Designing a helical minibinder for ribosome-binding factor A

The site on ribosome-binding factor A from Flavobacteriales posed a problem of mixed chemistry. Its strands carried hydrophobic side chains among small hydroxyl-bearing ones, beside a helix with charges of both signs. A binder had to cover nonpolar surface while compensating any polar groups it cut off from water. All structures and binding effects described here were computed, and none was tested by experiment.

The target sequence was: MDSQRQKKVSTLIKKDIGVIIDSFLRNRVFKGVLVSVTKVKTTSDLSQSKVFLSVFPSGKTTELLSFLVKNKFEIKRKFISLVRGQLRVMPEINFLIDDSLDYIEKIENVIKNGGENPIKK

The starting binder, 68 residues in four helices, was: SEEEEEEELLIFLARTYKDISHRTLLRWVRYFKAEGKNKKVFKKLLKIVKKSKDPKFYKKLKKALKEN

Predicted starting complex, target first:
Amino acid sequence: MDSQRQKKVSTLIKKDIGVIIDSFLRNRVFKGVLVSVTKVKTTSDLSQSKVFLSVFPSGKTTELLSFLVKNKFEIKRKFISLVRGQLRVMPEINFLIDDSLDYIEKIENVIKNGGENPIKK
Amino acid sequence: SEEEEEEELLIFLARTYKDISHRTLLRWVRYFKAEGKNKKVFKKLLKIVKKSKDPKFYKKLKKALKEN
């Protein structure tokens, strides 16, 4: 169970890292590629945050991940600037791919059954 | 194939719509609307959003789909 501080860090990262990544993709290198931060898990000592990404189209996943890793310093700088003192210590950001297939069944259920609630993780 | 791409896009959108800003999603709607075929995907997403009882996003998505 995450502490209040872990939840705060994860929420800030999920919101603001997503905005930063989306703005990076507006540079024409990744035109037509969509990315979303779907989950952030932060360690209890606040030293590490796993940032889970969903990528469309999925065939661009490896290329996008490489791009984000190469630009991690700039992404972290922009994030720190946005959060401006809301975090005492900046966790190390690790990008991971959200490749969960259980969303497919939930989507089919929503279409068939009139829109039941999206998945809890 | 186009059916596979449309299904993949719907999965991506259903996974993400609660987590991204409405401004970002509306920009994605505009990006895909010129293709015509992806409009069906966003109409399916609209049903998902309506049933999830997210009225702010439902309103914005519906408006964006109408404006095209």

Each candidate was made by mutating the current lead, initially this starting binder, and was then compared with it.

The first candidate carried E8I. Binder Glu8, in the first helix, lay against target Phe56 and Pro57 and hydrogen bonded to target Ser58, including its backbone. Predicted binding was greatly reduced, and the mutation was dropped. No reliable complex emerged, but an isoleucine side chain cannot form hydrogen bonds, suggesting that this position needed more than hydrophobic contact.

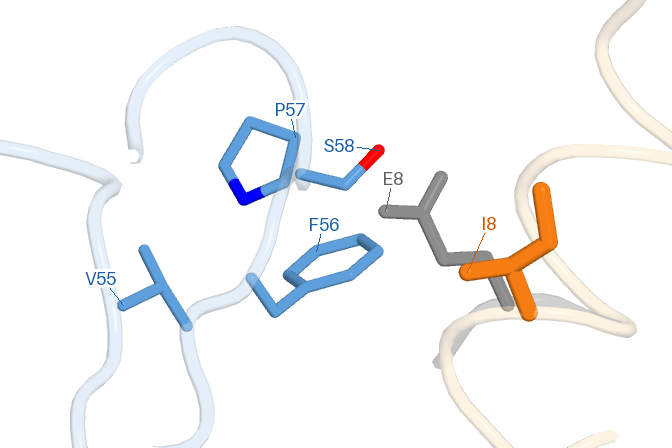
E8I is overlaid on the earlier pose near target Phe56, Pro57 and Ser58, with the old side chain gray, the new one orange and target residues blue. Each close-up shows one of several predicted models, with close polar atoms joined by dashes; only those that persist from model to model count as bonds in the text.

The next combined K18V, K44V and K51L. Of these binder lysines, only Lys51 had a steady contact, with target Gly115. The modelled interaction got weaker, so the lead stood. The binder could not be placed with confidence; replacing charged side chains with hydrophobic ones may have been unfavorable, though no single mutation could be blamed.

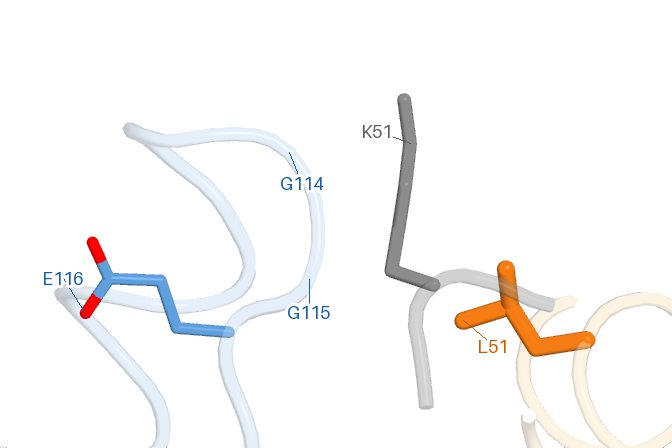
K51L is overlaid on the earlier pose beside target Gly114, Gly115 and Glu116.

F12I altered a first-helix phenylalanine that rested on target Leu34, Val35, Ser54, Val55 and Phe56. This candidate was far less likely to bind, by the model, and was discarded. Its placement was uncertain, but a shorter, branched side chain probably could not cover the strands as the flat ring had.

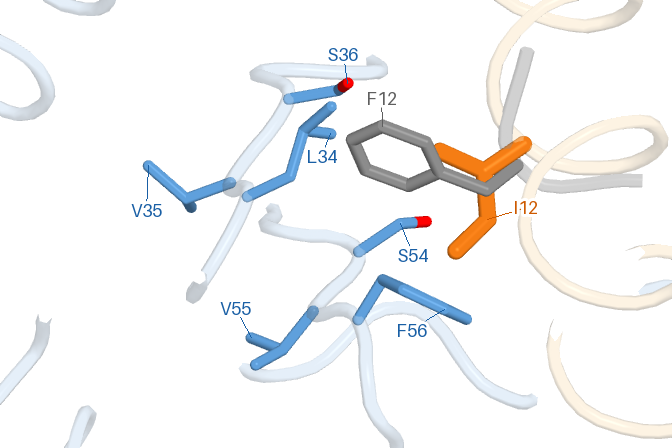
F12I is shown with target Leu34, Val35, Ser54, Val55 and Phe56.

L10I, I20A and K44R came together. Binder Ile20, in the loop after the first helix, touched target Ser36, while the other two had no lasting contact. The result was a predicted loss, and none was kept. No dependable pose was found. Shrinking the loop residue may have removed useful packing, although its effect was not isolated.

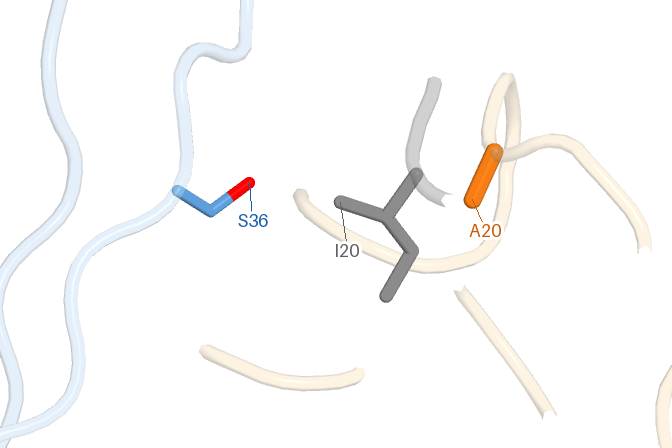
I20A is shown beside target Ser36.

A14Q changed a first-helix alanine that made no steady contact with the target. Predicted binding was improved, and this candidate became the current lead. The glutamine made no such contact either, so the interface offered no explanation.

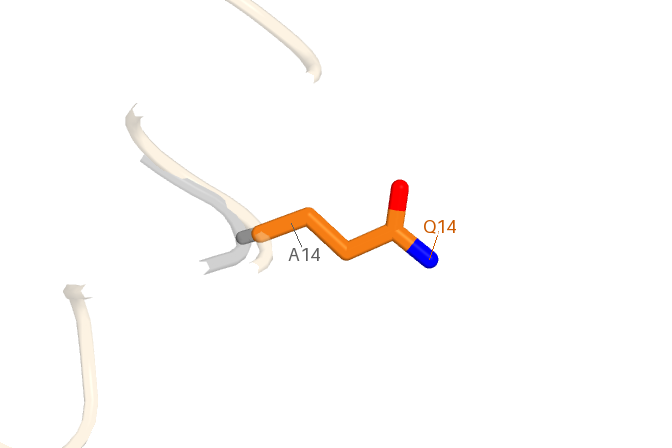
A14Q is shown with the old binder laid onto the new pose and no target residue close enough to draw.

The following candidate carried T16N, D19H and F57L. Binder Thr16 sat against target Ser36, binder Asp19 formed a salt bridge with target Lys14, and binder Phe57 had no stable partner on the target. The modelled interaction got stronger, and all three were carried forward. The new asparagine hydrogen bonded to target Ser36 and Ser54. The histidine hydrogen bonded to target Lys14 and leaned on target Thr38, while the leucine made no steady contact. Better pairing with the hydroxyl-rich strands plausibly helped, but the credit could not be divided.

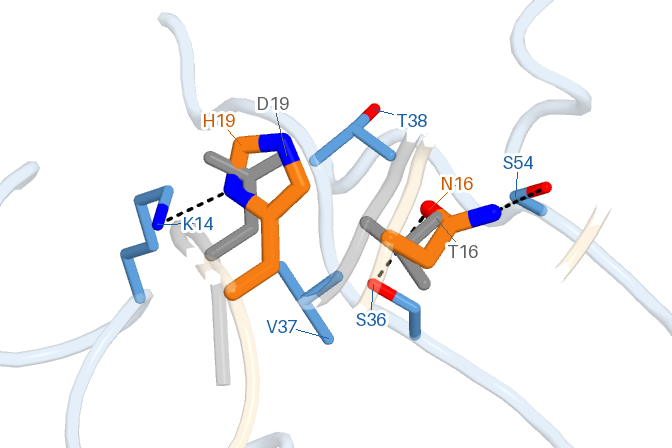
D19H and T16N are shown with target Lys14, Ser36, Thr38 and Ser54.

L9I exchanged a binder leucine lying against target Phe56 for its isomer. A large predicted loss followed, and the leucine stayed. Isoleucine still reached that ring, but neighboring binder Glu8 lost its contact with target Pro57 and its hydrogen bonds to target Ser58. Branching closer to the backbone may have shifted how this end of the helix sat.

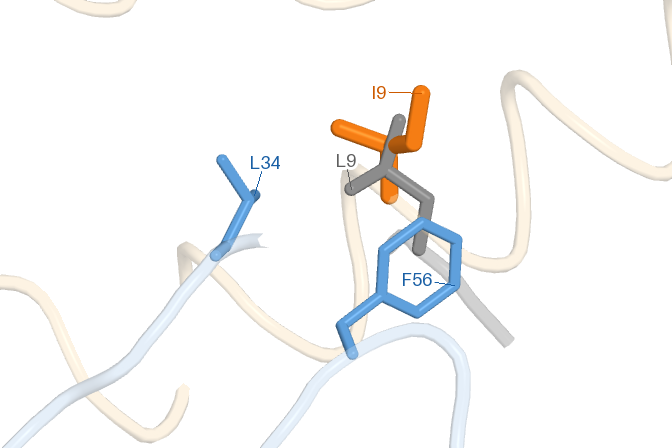
L9I is shown near target Leu34 and Phe56.

W28S, K44D and P55I were then combined. Binder Trp28, in the second helix, hydrogen bonded to target Asp22 and covered target Leu34 and Val35; the other two lacked steady contacts. The candidate was more likely to bind, by the model, and took over as the current lead. The serine touched only target Leu34. Binder Arg27 gained hydrogen bonds to the backbone of target Lys31 and Val33, and binder Phe12 reached target Ser36. Meanwhile binder Asn16 lost its bond to target Ser54, and binder Phe32 left target Leu34. Removing the bulky indole may have let the helix settle differently, though the accompanying mutations could also have contributed.

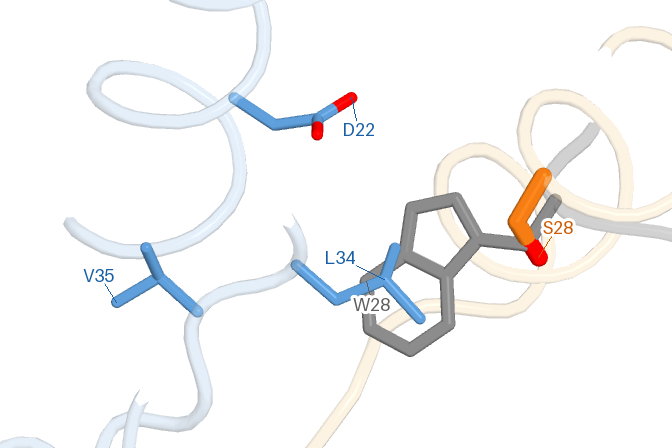
W28S is shown with target Asp22, Leu34 and Val35.

Another candidate joined I20M, S21L and T24I. Binder Ile20 contacted target Ser36, binder Ser21 grazed target Val19, and binder Thr24 lay against target Asp22 and hydrogen bonded to it. Predicted binding was reduced, and the set was rejected. The leucine now packed against target Val19, but the methionine scarcely reached target Ser36, and the isoleucine met target Asp22 without a hydrogen bond. Binder Arg27 lost its bonds to the target backbone, and binder Phe12 left target Ser36. The added hydrophobic contact apparently did not repay these losses.

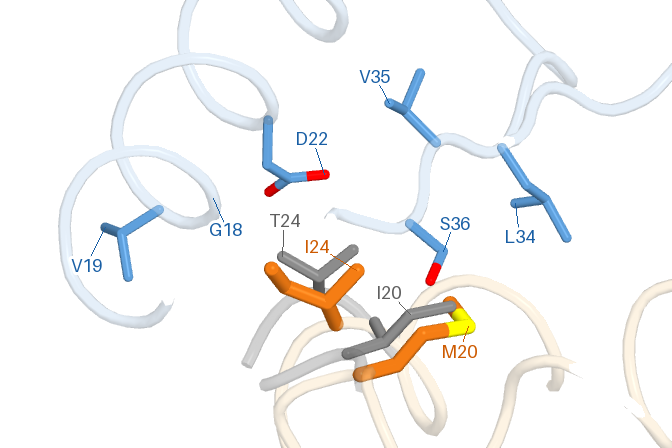
T24I and I20M are shown with target Val19, Asp22, Leu34 and Ser36.

I11R placed a charge at a first-helix position that had no consistent target contact. Predicted binding was essentially unchanged, and the lead was retained. The arginine only brushed target Glu105, probably too loosely for the opposite charges to matter.

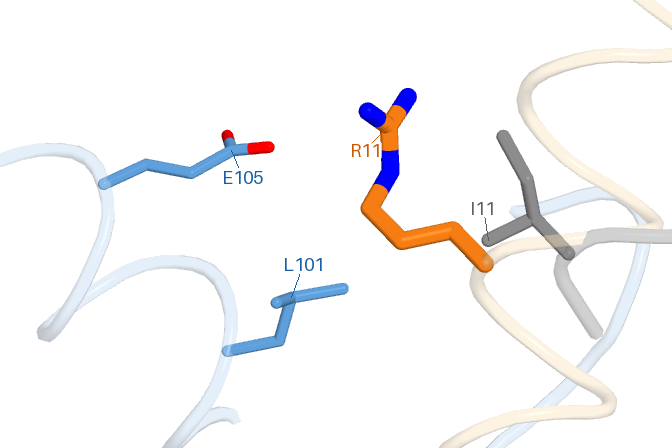
I11R is shown near target Leu101 and Glu105.

E8G, H19T and I20W all altered interface residues. Binder Glu8 engaged target Phe56, Pro57 and Ser58, binder His19 met target Lys14 and Thr38, and binder Ile20 touched target Ser36. The modelled interaction became much weaker, and the candidate was set aside. It had no trustworthy pose. Glycine removed the glutamate's hydrogen-bonding group, as isoleucine had earlier, and tends to destabilize helices, but either loop mutation could also have done harm.

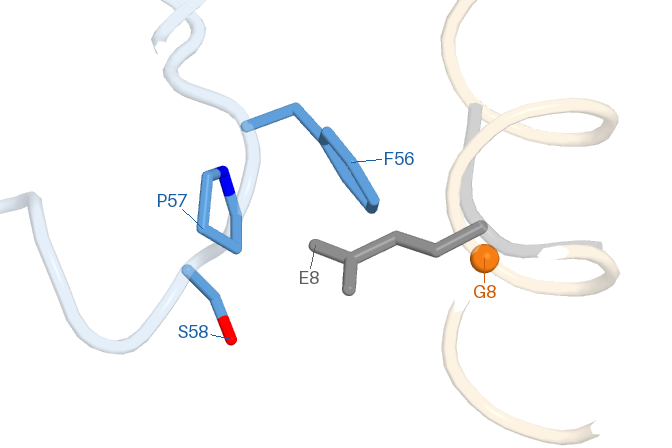
E8G is shown with target Phe56, Pro57 and Ser58.

T24N changed the second-helix threonine that touched and hydrogen bonded to target Asp22. This brought a predicted gain and a new current lead. The asparagine hydrogen bonded to the backbone of target Val33 and Val35 and packed against target Asp22 and Leu34, while its own backbone bonded to that aspartate. Binder His19 gained a backbone-to-backbone hydrogen bond with target Val37, and binder Ser21 settled against target Val19, although a few contacts lapsed, including the bond from binder Arg27 to target Lys31. An amide can both donate and accept hydrogen bonds, which probably suited the exposed strand edge.

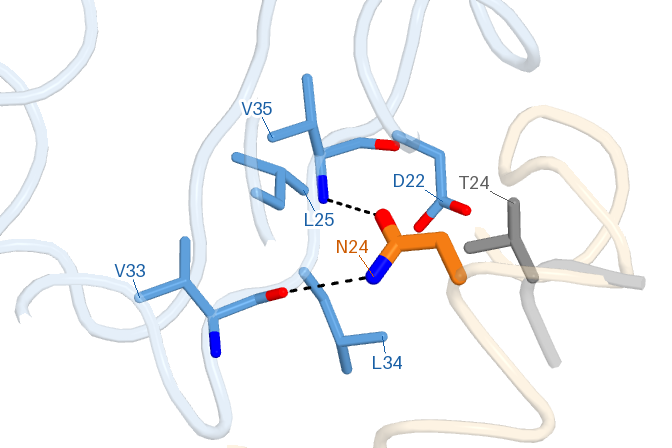
T24N is shown with target Asp22, Val33, Leu34 and Val35.

L9Q, R15K and I20Y were tested together. Binder Leu9 rested on target Phe56, binder Arg15 on target Leu101, and binder Ile20 on target Leu34 and Ser36. Predicted binding was sharply reduced, and the lead stood. The model gave no convincing arrangement. A polar amide beside the target's phenyl ring or a bulky tyrosine against the strand might each have been responsible, and the lysine could not be excluded.

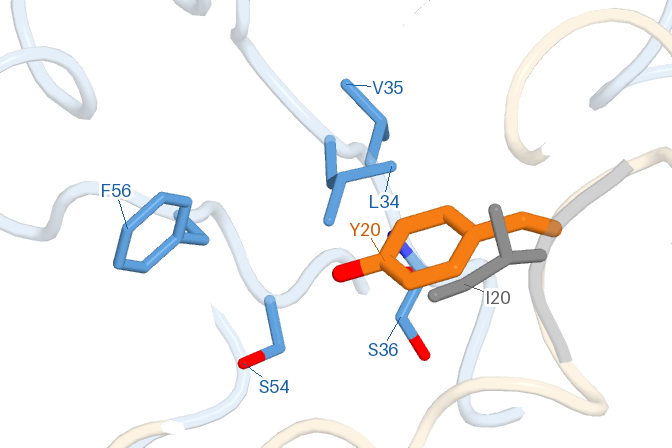
I20Y is overlaid on the earlier pose with target Leu34, Ser36, Ser54 and Phe56.

N24I replaced the binder asparagine that bonded to the backbone of target Val33 and Val35 and contacted target Asp22 and Leu34. The candidate was less likely to bind, by the model, and was not adopted. Isoleucine touched target Val19 and Asp22 but made no hydrogen bonds. Binder His19 lost its bond to target Val37, and binder Ser21 and Ser28 lost their packing. With sizes so similar, the amide's polarity seemed to be what counted.

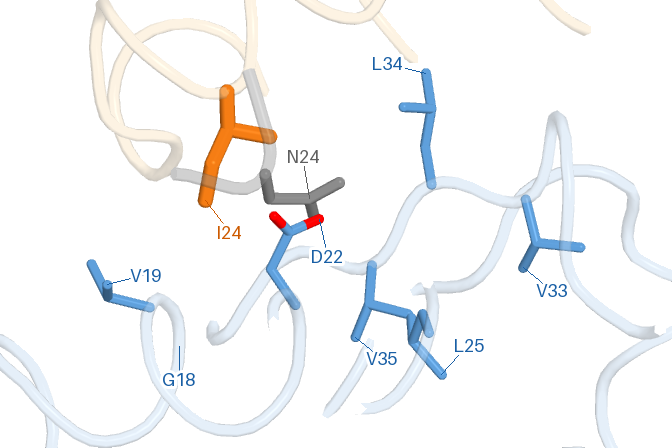
N24I is shown with target Val19, Asp22, Val33 and Val35.

The next candidate combined N24I with I11R and K63E. Only the asparagine had steady contacts, along the target's strand edge and at Asp22. The modelled interaction again got weaker, and the lead was kept. The isoleucine reproduced the same contacts and losses, while neither new charged residue engaged the target. Removal of the amide was therefore probably enough to explain the result.

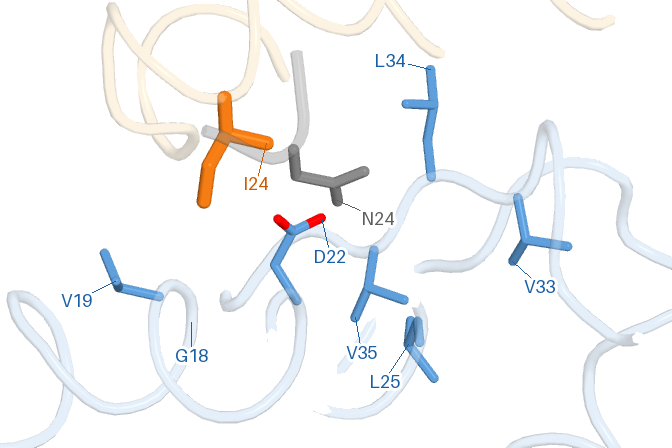
N24I is shown in this combination with target Val19, Asp22, Val33 and Val35.

Q14A restored the original alanine in place of a binder glutamine that still had no steady target contact. The predicted loss was large, so glutamine remained. The alanine made only a glancing contact with target Ile107. Both comparisons at this position favored glutamine, for reasons the contacts did not reveal.

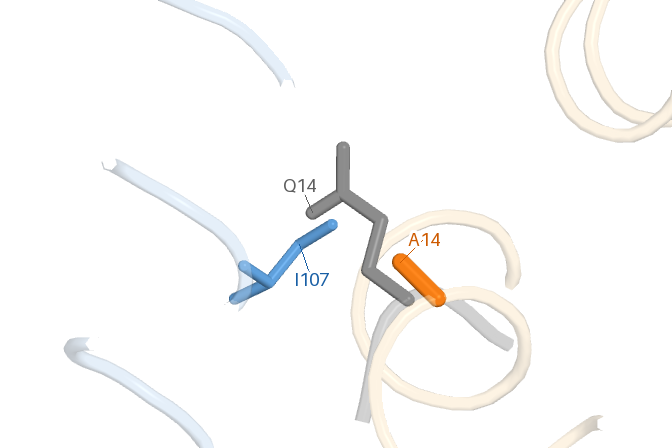
Q14A is shown near target Ile107, with the old binder laid onto the new pose.

F12Y, N16M and L25M followed. Binder Phe12 covered target Leu34, Ser54, Val55 and Phe56, binder Asn16 hydrogen bonded to target Ser36, and binder Leu25 just reached target Leu34. This candidate was much less likely to bind, by the model, and was dropped. The tyrosine hydrogen bonded to target Ser36 and Ser54 but lost target Val55. Binder Met16 touched target Thr38 instead of Ser36, and binder Met25 had no steady contact. Binder Glu8 also lost its bonds to target Ser58. The new hydrogen bonds may have come at the price of a displaced helix, though no mutation was isolated.

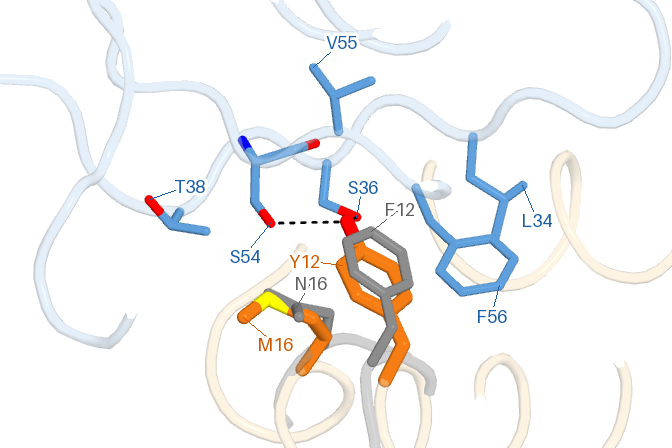
F12Y and N16M are shown with target Leu34, Ser36, Thr38, Ser54 and Phe56.

K51A shortened a third-helix lysine that by then had no lasting target contact. Predicted binding stayed about the same, and the lead was not replaced. The alanine likewise made none, consistent with a position outside the interface.

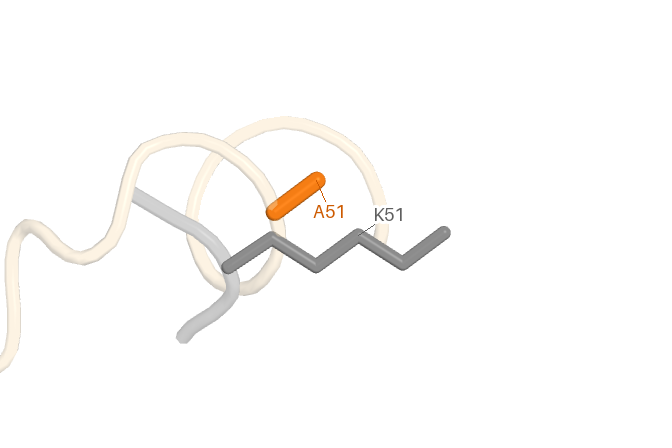
K51A is shown with no target residue close enough to draw.

The best design overall was thus the lead established by T24N, which also carried A14Q, T16N, D19H, W28S, K44D, P55I and F57L. Its predicted binding was greatly improved over the start, and its interface was modelled with confidence.

Its sequence was: SEEEEEEELLIFLQRNYKHISHRNLLRSVRYFKAEGKNKKVFKDLLKIVKKSKDIKLYKKLKKALKEN

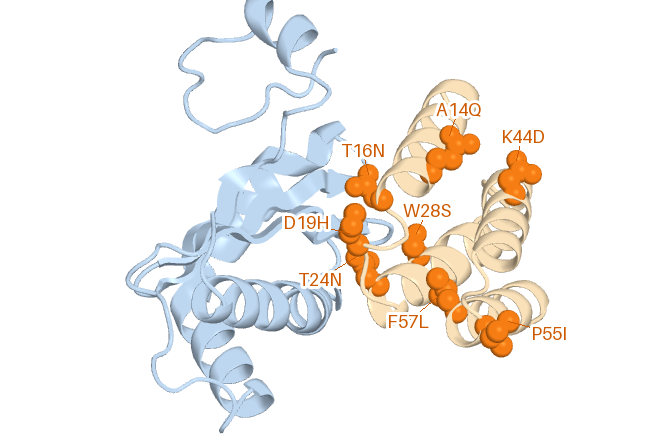
The final complex is shown with the target pale blue, the binder pale orange and side chains that differ from the start as orange spheres.

Taken together, the predictions favored a hydrophobic core contact bordered by well-placed polar groups. Binder Phe12 supplied a flat ring over target Leu34, Ser54, Val55 and Phe56, with binder Leu9 against the last of these. Binder Glu8 supplied hydrogen bonds to target Ser58, and binder Asn24 an amide for the backbone of target Val33 and Val35. Evidence from combined mutations, and therefore less certain, supported polar Asn16 and His19 on the binder facing target Ser36 and Lys14, a medium-sized hydrophobic residue at binder position 20 and a small one at 28. Binder Gln14 was favored despite its lack of steady contact. The predictions argued against isoleucine at binder positions 9 and 12, against nonpolar replacements at 8 and 24, and against adding contacts at the expense of hydrogen bonds to the target's Ser58 and strand edge.